# Designing an antibody Fv against a Chlorobiales monooxygenase

The target is antibiotic biosynthesis monooxygenase from Chlorobiales.

Target sequence: MIIRLVKMSFQPQESTRFLSLYKQVHPKILSFPGCVSVELLHEVHDEHAYTTYSLWQNNDALEAYRQSDFFKATWTEVRKMLRSKTLAISYRKVEI

Starting Fv, numbered sequentially along each chain: VH: EVQLVESGAEVKKPGASVKVSCKASGYSFDVSFMHWVRQAPGQRLEWMGWIVLGSGNIKYSQKFQDRVTITRDTSASTAYMELSSLRSEDTAIYYCARQDYDITFDSGSVSKTISEYWGQGTLVTVSS VL: QSALTQPASVSGSPGQSITISCTGTSSDVGGIDDISWFQQHPGKAPKLMLYDASKRASGVSSRFSGSKSGNTASLTISGLQAEDEADYYCSSTLNNLKLVFGGGTKLTVL

Here is the predicted structure of the unmutated complex.
Amino acid sequence: MIIRLVKMSFQPQESTRFLSLYKQVHPKILSFPGCVSVELLHEVHDEHAYTTYSLWQNNDALEAYRQSDFFKATWTEVRKMLRSKTLAISYRKVEI
Amino acid sequence: EVQLVESGAEVKKPGASVKVSCKASGYSFDVSFMHWVRQAPGQRLEWMGWIVLGSGNIKYSQKFQDRVTITRDTSASTAYMELSSLRSEDTAIYYCARQDYDITFDSGSVSKTISEYWGQGTLVTVSS
Amino acid sequence: QSALTQPASVSGSPGQSITISCTGTSSDVGGIDDISWFQQHPGKAPKLMLYDASKRASGVSSRFSGSKSGNTASLTISGLQAEDEADYYCSSTLNNLKLVFGGGTKLTVL
Repeated sequence: MIIRLVKMSFQPQESTRFLSLYKQVHPKILSFPGCVSVELLHEVHDEHAYTTYSLWQNNDALEAYRQSDFFKATWTEVRKMLRSKTLAISYRKVEI
Repeated sequence: EVQLVESGAEVKKPGASVKVSCKASGYSFDVSFMHWVRQAPGQRLEWMGWIVLGSGNIKYSQKFQDRVTITRDTSASTAYMELSSLRSEDTAIYYCARQDYDITFDSGSVSKTISEYWGQGTLVTVSS
Repeated sequence: QSALTQPASVSGSPGQSITISCTGTSSDVGGIDDISWFQQHPGKAPKLMLYDASKRASGVSSRFSGSKSGNTASLTISGLQAEDEADYYCSSTLNNLKLVFGGGTKLTVL
């Protein structure tokens, strides 16, 4: 199980537009093979910062999504809305 | 053209389970949601849950989550809904409904097209 | 369970326009922009008429139109005809892509 977090900081005028985009693309992301779940998190102390929190069965599934034409097209639009560079990190859960 | 054919009507006793099938004719779509919706006589539509046909991801209505199981067989182009611990108030017509999404990106905007298909409905009667 | 409120019934005469409302009760409804409208005749499966508040499904007459304002979506039927007599349901997507239906509106053509 791979946990993928992508933190995005938006220009103030673009946050609402991003939320609209996410609502439309969310069903398709969830349809990719090996996608277990996708959630959107709002940062408590930054009105214009959001993080996608997604779970993938393995890294191959995540990379197949990231290399898809759909991902590339989506990211091309999201990139225009950003205020700063994104932070994207993949994790494995520590079982203790 | 996608057509959805549901299994035939069923009569069940309280406490039993029922499993309704929904077979799609034509191509199987990887980016598609199959919904299950029921309607008791004279009542409103009730959403029970969906399955993503490509990934197998499932979401249940809170009302039904303890009794419903939704599955699919991609090789048979068939989705299934099983409802356990049947009660008389579960007497209803059970529909499958398929939503196919097409998402297009145009300079600074996103457009979505939905194609939607319904099965003919399966009457499930629960009586002693 | 239901976060979408519809009037129980509406009526109109042939040739008139009627409007059916669908009101969300909070931001938990997932936004009124995602509203779909279904027509259902007795004994038949529902038919998608509109989605995304105002987009007509394929083959749906231009007599059917949709709009939104605030937390209320509206289905308008112009040039009312006898075959428009049916039940009409709105639906919306909640958090985590769960669906909800409104209670339905019975349209009577007098």

Every structure and binding outcome here is a prediction from a modeled interface, not a measurement.

## The heavy-chain loops and their light-chain neighbors

Problem: Heavy-chain Val52 touches target Ser31, heavy-chain Asn57 hydrogen-bonds to the target backbone at Leu30 and Cys35, and heavy-chain Phe105 rests on target Phe70, Ala73 and Thr74. If V52D, N57Q and F105Y are made, would you predict a stronger or weaker binder?

Solution: Far weaker, by prediction, so the starting design stays. The variant cannot be placed reliably on the target, leaving no contacts to explain the loss.

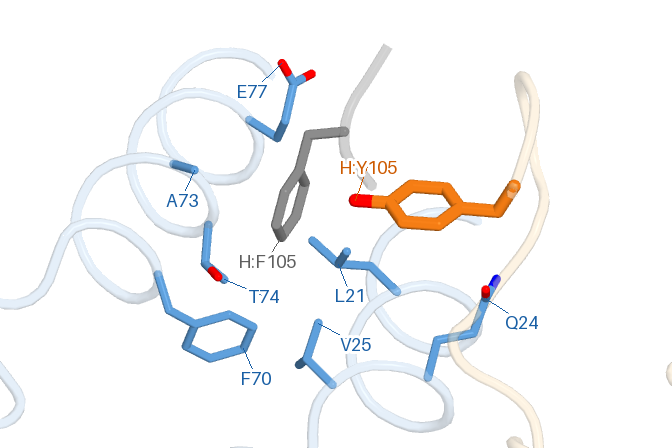
Heavy-chain F105Y is overlaid on the earlier pose near target Phe70, Ala73 and Thr74, with the old side chain gray, the new one orange and target residues blue. Throughout, dashed lines are the polar contacts of just the one model drawn; the text follows the consensus of the predictions, so the two can differ.

Problem: Heavy-chain Lys112 grazes target Gln24, while heavy-chain Leu53 and light-chain Asp33 make no lasting contact. Do heavy-chain L53P and K112R with light-chain D33N push predicted affinity up or down?

Solution: Up, and all three mutations carry forward. Arg112 lies against target Gln24 and hydrogen-bonds to the backbone there and at Lys23. The other two still make no lasting contact, so arginine is the likeliest contributor, though this design does not isolate it.

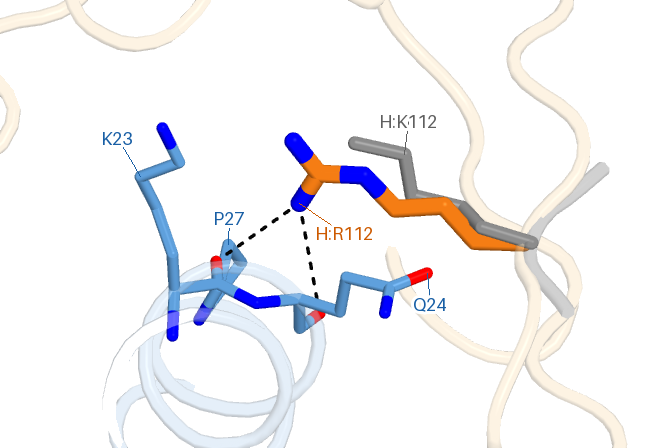
Heavy-chain K112R is shown beside target Lys23, Gln24 and Pro27.

Problem: Light-chain Leu97 meets target His26 and Pro27, heavy-chain Val52 meets target Ser31, and heavy-chain Asn57 bonds to target backbone. Determine whether predicted binding rises after heavy-chain V52T and N57G with light-chain L97H.

Solution: No, it falls sharply, and the mutations are dropped. Thr52 keeps target Ser31, His97 keeps only target Pro27, and Gly57 loses contact. The missing asparagine bonds are a plausible cause, but the three effects cannot be separated.

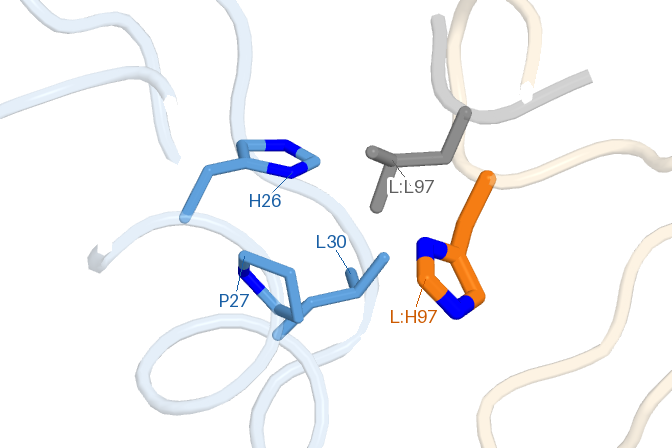
Light-chain L97H is shown with target His26, Pro27 and Leu30.

## CDR-H3 and the target helices

Problem: Heavy-chain Phe105 covers target Phe70, Ala73 and Thr74. Describe how the F105L variant is expected to bind compared with the best design so far.

Solution: It is predicted to bind about as well, and Phe105 stays. Leucine keeps target Phe70 and Ala73 but not Thr74, suggesting that a smaller hydrophobic side chain can do much the same job.

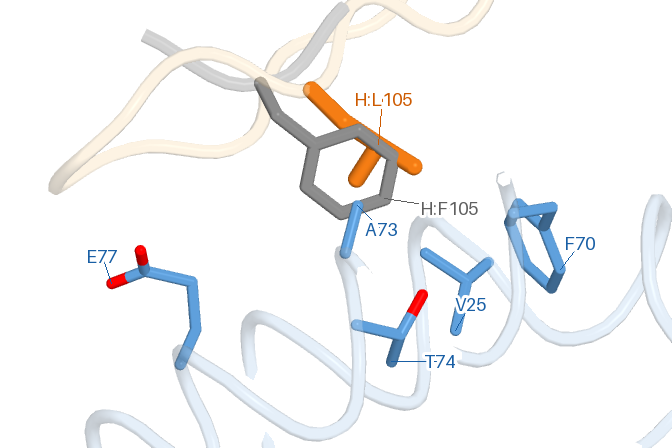
Heavy-chain F105L is shown with target Phe70, Ala73 and Thr74.

Problem: If heavy-chain F105W puts a larger ring on that same patch, would you predict a stronger or weaker binder?

Solution: Weaker in the model, so Phe105 remains. Tryptophan touches the same target residues, and the contacts do not explain the decline. A backbone bond from heavy-chain Val110 to target Gln24 disappears, but it also does with leucine. The extra bulk may simply fit less comfortably.

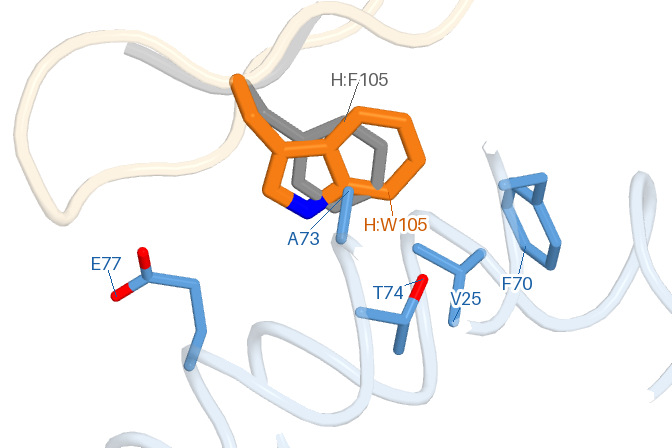
Heavy-chain F105W is shown with target Val25, Phe70, Ala73 and Thr74.

Problem: Heavy-chain Ile103 touches target Val25 and Lys28, heavy-chain Val52 touches target Ser31, and light-chain Leu97 touches target His26 and Pro27. Do heavy-chain V52L and I103V with light-chain L97Y move predicted affinity up or down?

Solution: Neither direction, it seems, and none is kept. Leu52 adds target Leu30, Val103 trades target Lys28 for Phe70, and Tyr97 reaches target Leu30 and hydrogen-bonds to His26. Heavy-chain Trp50 meanwhile loses target Leu30, so gains and losses may cancel.

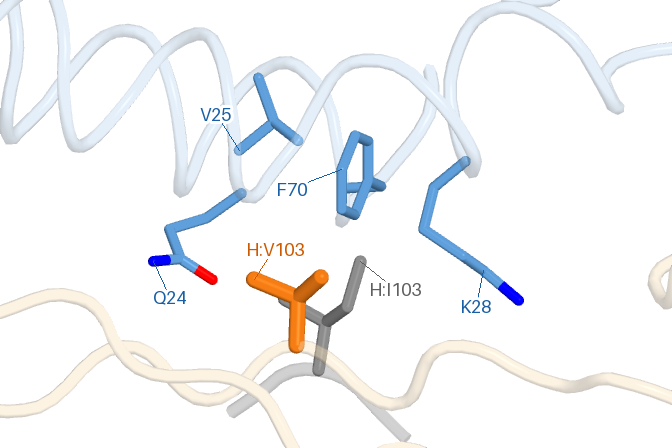
Heavy-chain I103V is shown with target Val25, Lys28 and Phe70.

Problem: Heavy-chain Arg112 bonds to the target backbone at Lys23 and Gln24. Determine whether predicted binding rises after R112K alone.

Solution: No, it falls, and arginine stays. Lysine only brushes target Gln24, and new light-chain contacts with target Leu19 and Lys23 do not compensate. Both side chains are positive, so arginine's advantage probably lies in its broad guanidinium group, which can donate hydrogen bonds to neighboring carbonyls.

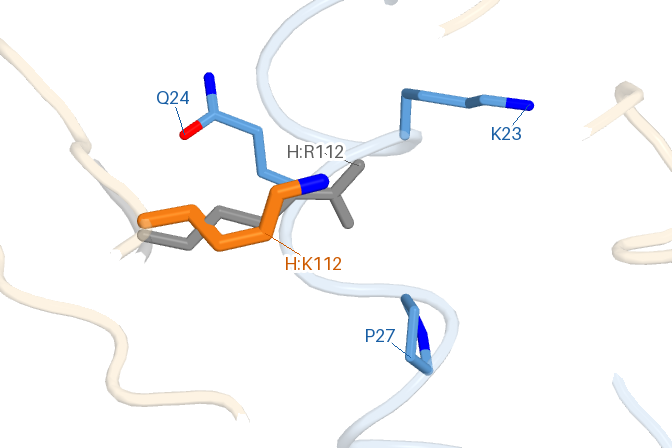
Heavy-chain R112K is shown beside target Lys23, Gln24 and Pro27.

## Around target Pro27

Problem: Heavy-chain Val31 rests on target Pro27 and Lys28. Heavy-chain Ser55 bonds to the target backbone at Leu30, and heavy-chain Arg112 does so at Lys23 and Gln24. Describe the expected binding of a design with V31G, S55H and R112D.

Solution: It is predicted to bind more weakly than the best design so far and is set aside. Gly31 loses contact, His55 leans on target Pro33, and Asp112 hydrogen-bonds to target Gln24. Each gives up earlier contacts, so any could contribute.

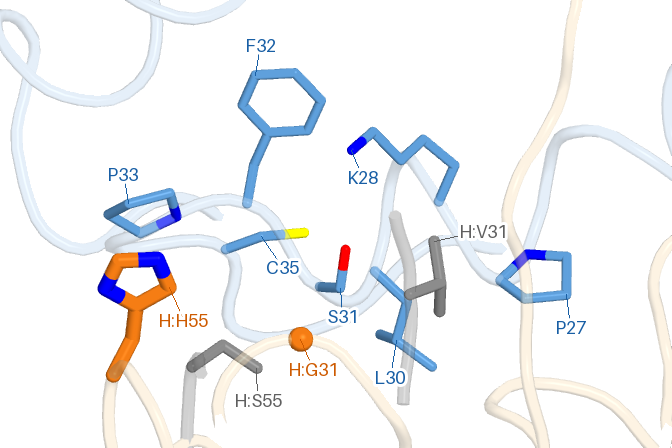
Heavy-chain S55H and V31G are shown with target Pro27, Lys28, Leu30 and Pro33.

Problem: Heavy-chain Phe33, in CDR-H1, sits against target Pro27. If F33Y is made, would you predict a stronger or weaker binder?

Solution: Far weaker, as computed, so phenylalanine stays. No trustworthy bound structure emerges to show why. The added hydroxyl may lack room or a polar partner here.

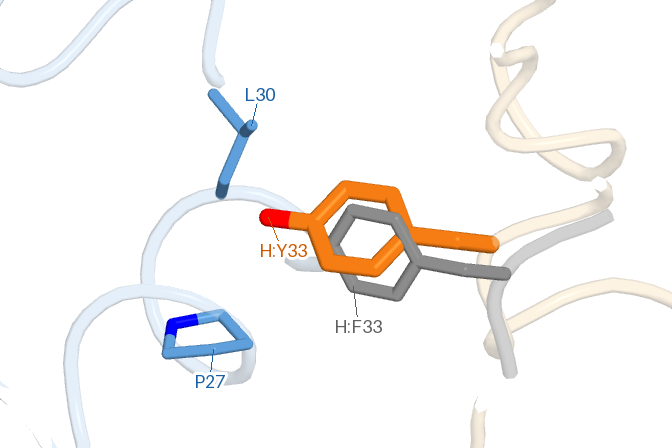
Heavy-chain F33Y is overlaid on the earlier pose beside target Pro27 and Leu30.

## The target strand and adjoining loop

Problem: Heavy-chain Ser111 skims target Gln24, and light-chain Asn95, in CDR-L3, skims target His26. In your opinion, do S111T and N95V push predicted affinity up or down?

Solution: Up, and both carry forward. Thr111 remains marginal, while Val95 settles against target Glu39. Heavy-chain Phe33 also gains target Ser31, and heavy-chain Ser55 shifts its bond to that residue's backbone. The strand contact may help, but neither mutation is tested alone.

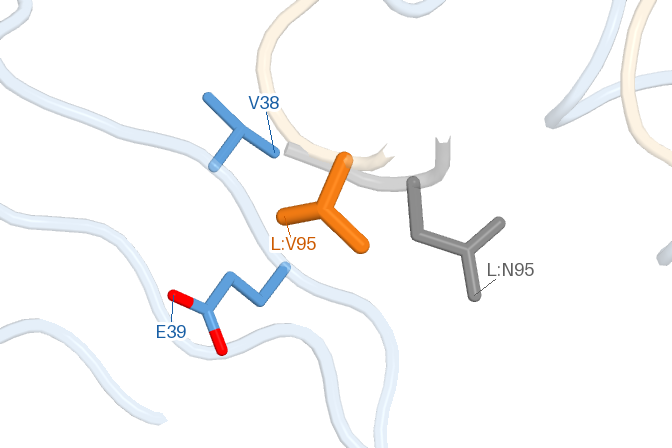
Light-chain N95V is shown near target Val38 and Glu39, with the old binder overlaid on the new pose.

Problem: Light-chain Val95 now lies against target Glu39. Determine whether predicted binding rises after V95Q.

Solution: Yes, it rises, and Gln95 is kept. It preserves that contact and hydrogen-bonds to the backbone of target Leu40, while heavy-chain Asp30 gains a salt bridge with target Lys28. Glutamine probably supplies both the amide that valine lacks and the reach that the original asparagine lacks.

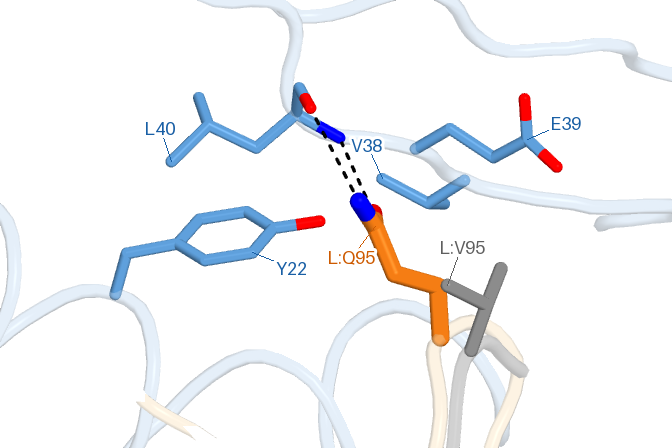
Light-chain V95Q is shown with target Val38, Glu39 and Leu40.

Problem: Heavy-chain Ile103 touches target Val25. Light-chain Asn96 touches target Leu30 and Ser37 and hydrogen-bonds to Glu39 and the Val38 backbone. Describe the expected binding after I103T and N96Y.

Solution: It is predicted to be far weaker than for the best design so far, and both are dropped. Thr103 exchanges target Val25 for a bond to the Gln24 backbone. Tyr96 still bonds to target Glu39 but loses Leu30 and the Val38 backbone bond. Either change could be costly.

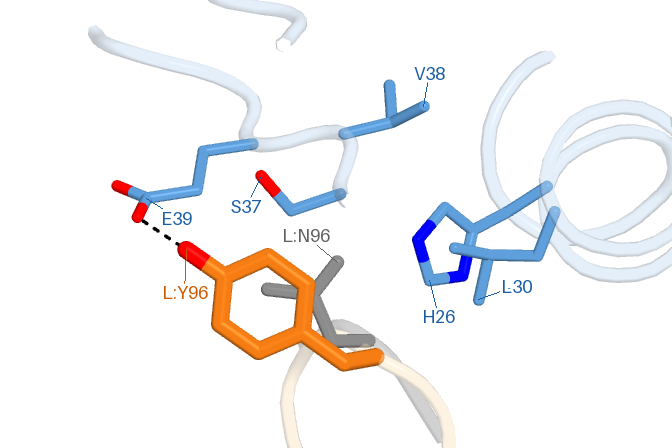
Light-chain N96Y is shown with target Leu30, Ser37, Val38 and Glu39.

Problem: Heavy-chain Asn57, in CDR-H2, now bonds to the target backbone at Leu30, Phe32, Gly34 and Cys35. If N57V is made, would you predict a stronger or weaker binder?

Solution: Far weaker in the model, so Asn57 stays. Valine touches target Cys35 and Val36, but its side chain cannot hydrogen-bond. This loop appears to need asparagine's short amide, which fits the earlier losses of designs carrying glycine or glutamine here.

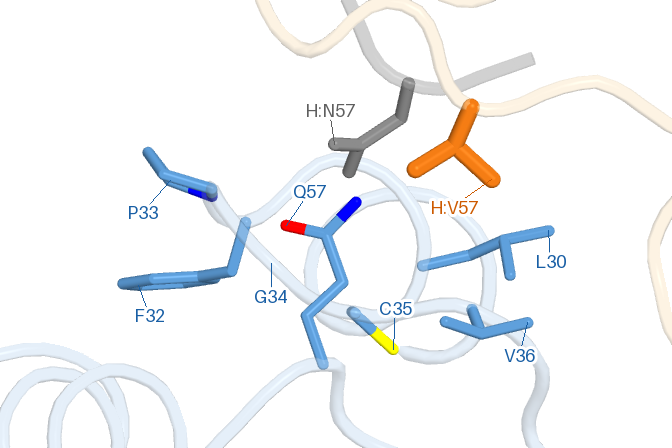
Heavy-chain N57V is shown with target Leu30, Phe32, Gly34, Cys35 and Val36.

Problem: Light-chain Asn96 bonds to target Glu39 and the Val38 backbone. Does N96Y by itself push predicted affinity up or down?

Solution: Down, so Asn96 stays. Tyrosine again lies along the strand without the bond to target Val38, which its packing apparently cannot replace. The decline is smaller than when heavy-chain I103T accompanies it, suggesting that threonine carries its own cost beside hydrophobic target Val25.

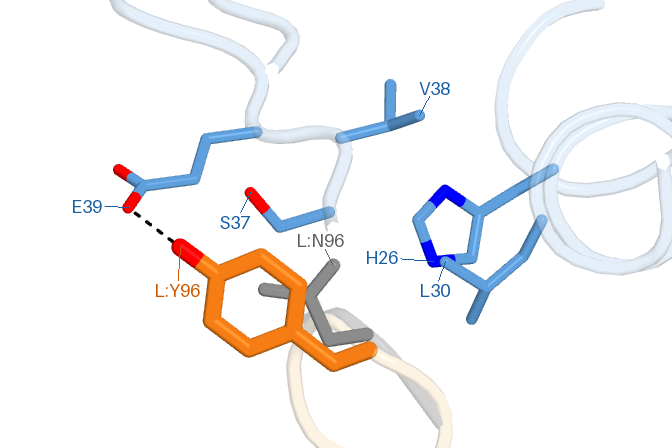
Light-chain N96Y is shown beside target Ser37, Val38 and Glu39.

## The light-chain loops and CDR-H3

Problem: Heavy-chain Phe105 covers target Phe70, Ala73 and Thr74, and light-chain Ile32 touches target Leu19. Determine whether predicted binding rises after F105Y and I32F.

Solution: No, it falls steeply, and neither is kept. Tyr105 bonds to target Thr74 and reaches Glu77 but leaves Phe70. Light-chain Phe32 keeps target Leu19 and adds packing and a hydrogen bond with Lys23. Losing target Phe70 may outweigh these gains, though neither mutation is isolated.

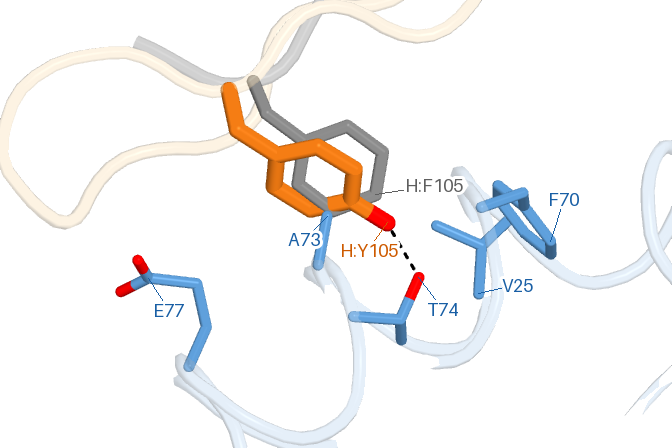
Heavy-chain F105Y is shown with target Phe70, Ala73, Thr74 and Glu77.

Problem: Light-chain Asp34, in CDR-L1, only just reaches target Lys23. Describe how the D34F variant is expected to bind compared with the best design so far.

Solution: It is predicted to bind more weakly, so Asp34 stays. The ring presses against target Lys23, whose salt bridge with light-chain Asp52 disappears. That lysine probably prefers acidic surroundings to a hydrophobic neighbor.

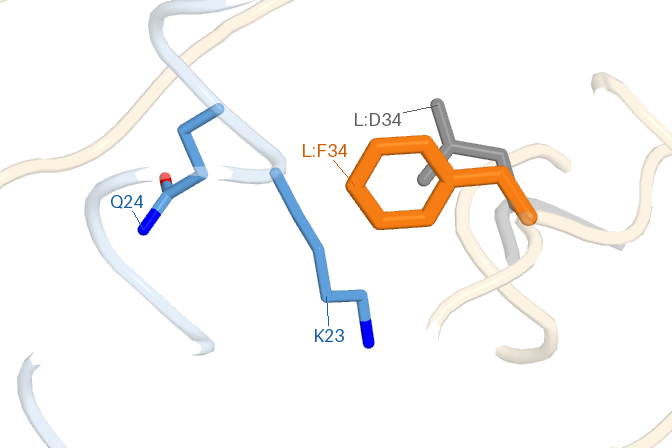
Light-chain D34F is shown beside target Lys23 and Gln24.

Problem: Heavy-chain Thr111 grazes target Gln24, while light-chain Gln95 touches target Glu39 and bonds to the Leu40 backbone. If T111S and Q95R are made, would you predict a stronger or weaker binder?

Solution: Far weaker, by prediction, and both are dropped. Ser111 stays marginal, while Arg95 leaves the strand despite its acidic Glu39 and merely brushes target His26. The lost strand contacts are the likelier cause, but T111S may contribute.

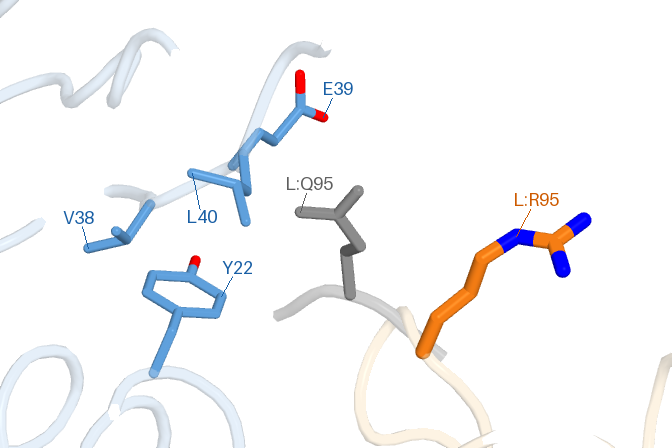
Light-chain Q95R is shown with target Val38, Glu39 and Leu40.

## What this target wants from a binder

The best design overall carries heavy-chain L53P, S111T and K112R with light-chain D33N and N95Q. It is predicted to bind far better than the starting design, through a confidently modeled interface.

Final sequence: VH: EVQLVESGAEVKKPGASVKVSCKASGYSFDVSFMHWVRQAPGQRLEWMGWIVPGSGNIKYSQKFQDRVTITRDTSASTAYMELSSLRSEDTAIYYCARQDYDITFDSGSVTRTISEYWGQGTLVTVSS VL: QSALTQPASVSGSPGQSITISCTGTSSDVGGINDISWFQQHPGKAPKLMLYDASKRASGVSSRFSGSKSGNTASLTISGLQAEDEADYYCSSTLQNLKLVFGGGTKLTVL

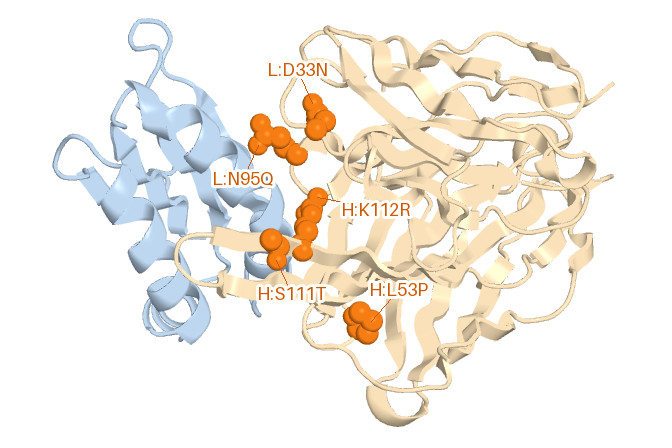
The final complex is shown with the target pale blue, the binder pale orange and side chains that differ from the start as orange spheres.

The predictions favor polar side chains that reach the target's backbone. Heavy-chain Asn57 serves the target from Leu30 to Cys35, and heavy-chain Arg112 serves it around Lys23. Light-chain Gln95 and Asn96 hold the target strand at Leu40 and Val38.

They also favor hydrophobic side chains on the helices: heavy-chain Phe33 on target Pro27, heavy-chain Ile103 on target Val25, and phenylalanine or leucine at heavy-chain position 105 on target Phe70 and Ala73. Acidic partners appear to suit the target's lysines, with light-chain Asp34 and Asp52 near target Lys23 and heavy-chain Asp30 at target Lys28.

The predictions disfavor tyrosine at heavy-chain position 33, tryptophan and possibly tyrosine at heavy-chain position 105, and phenylalanine at light-chain position 34. They also discourage trading a hydrogen bond to the target's backbone for packing, as heavy-chain N57V and light-chain N96Y do.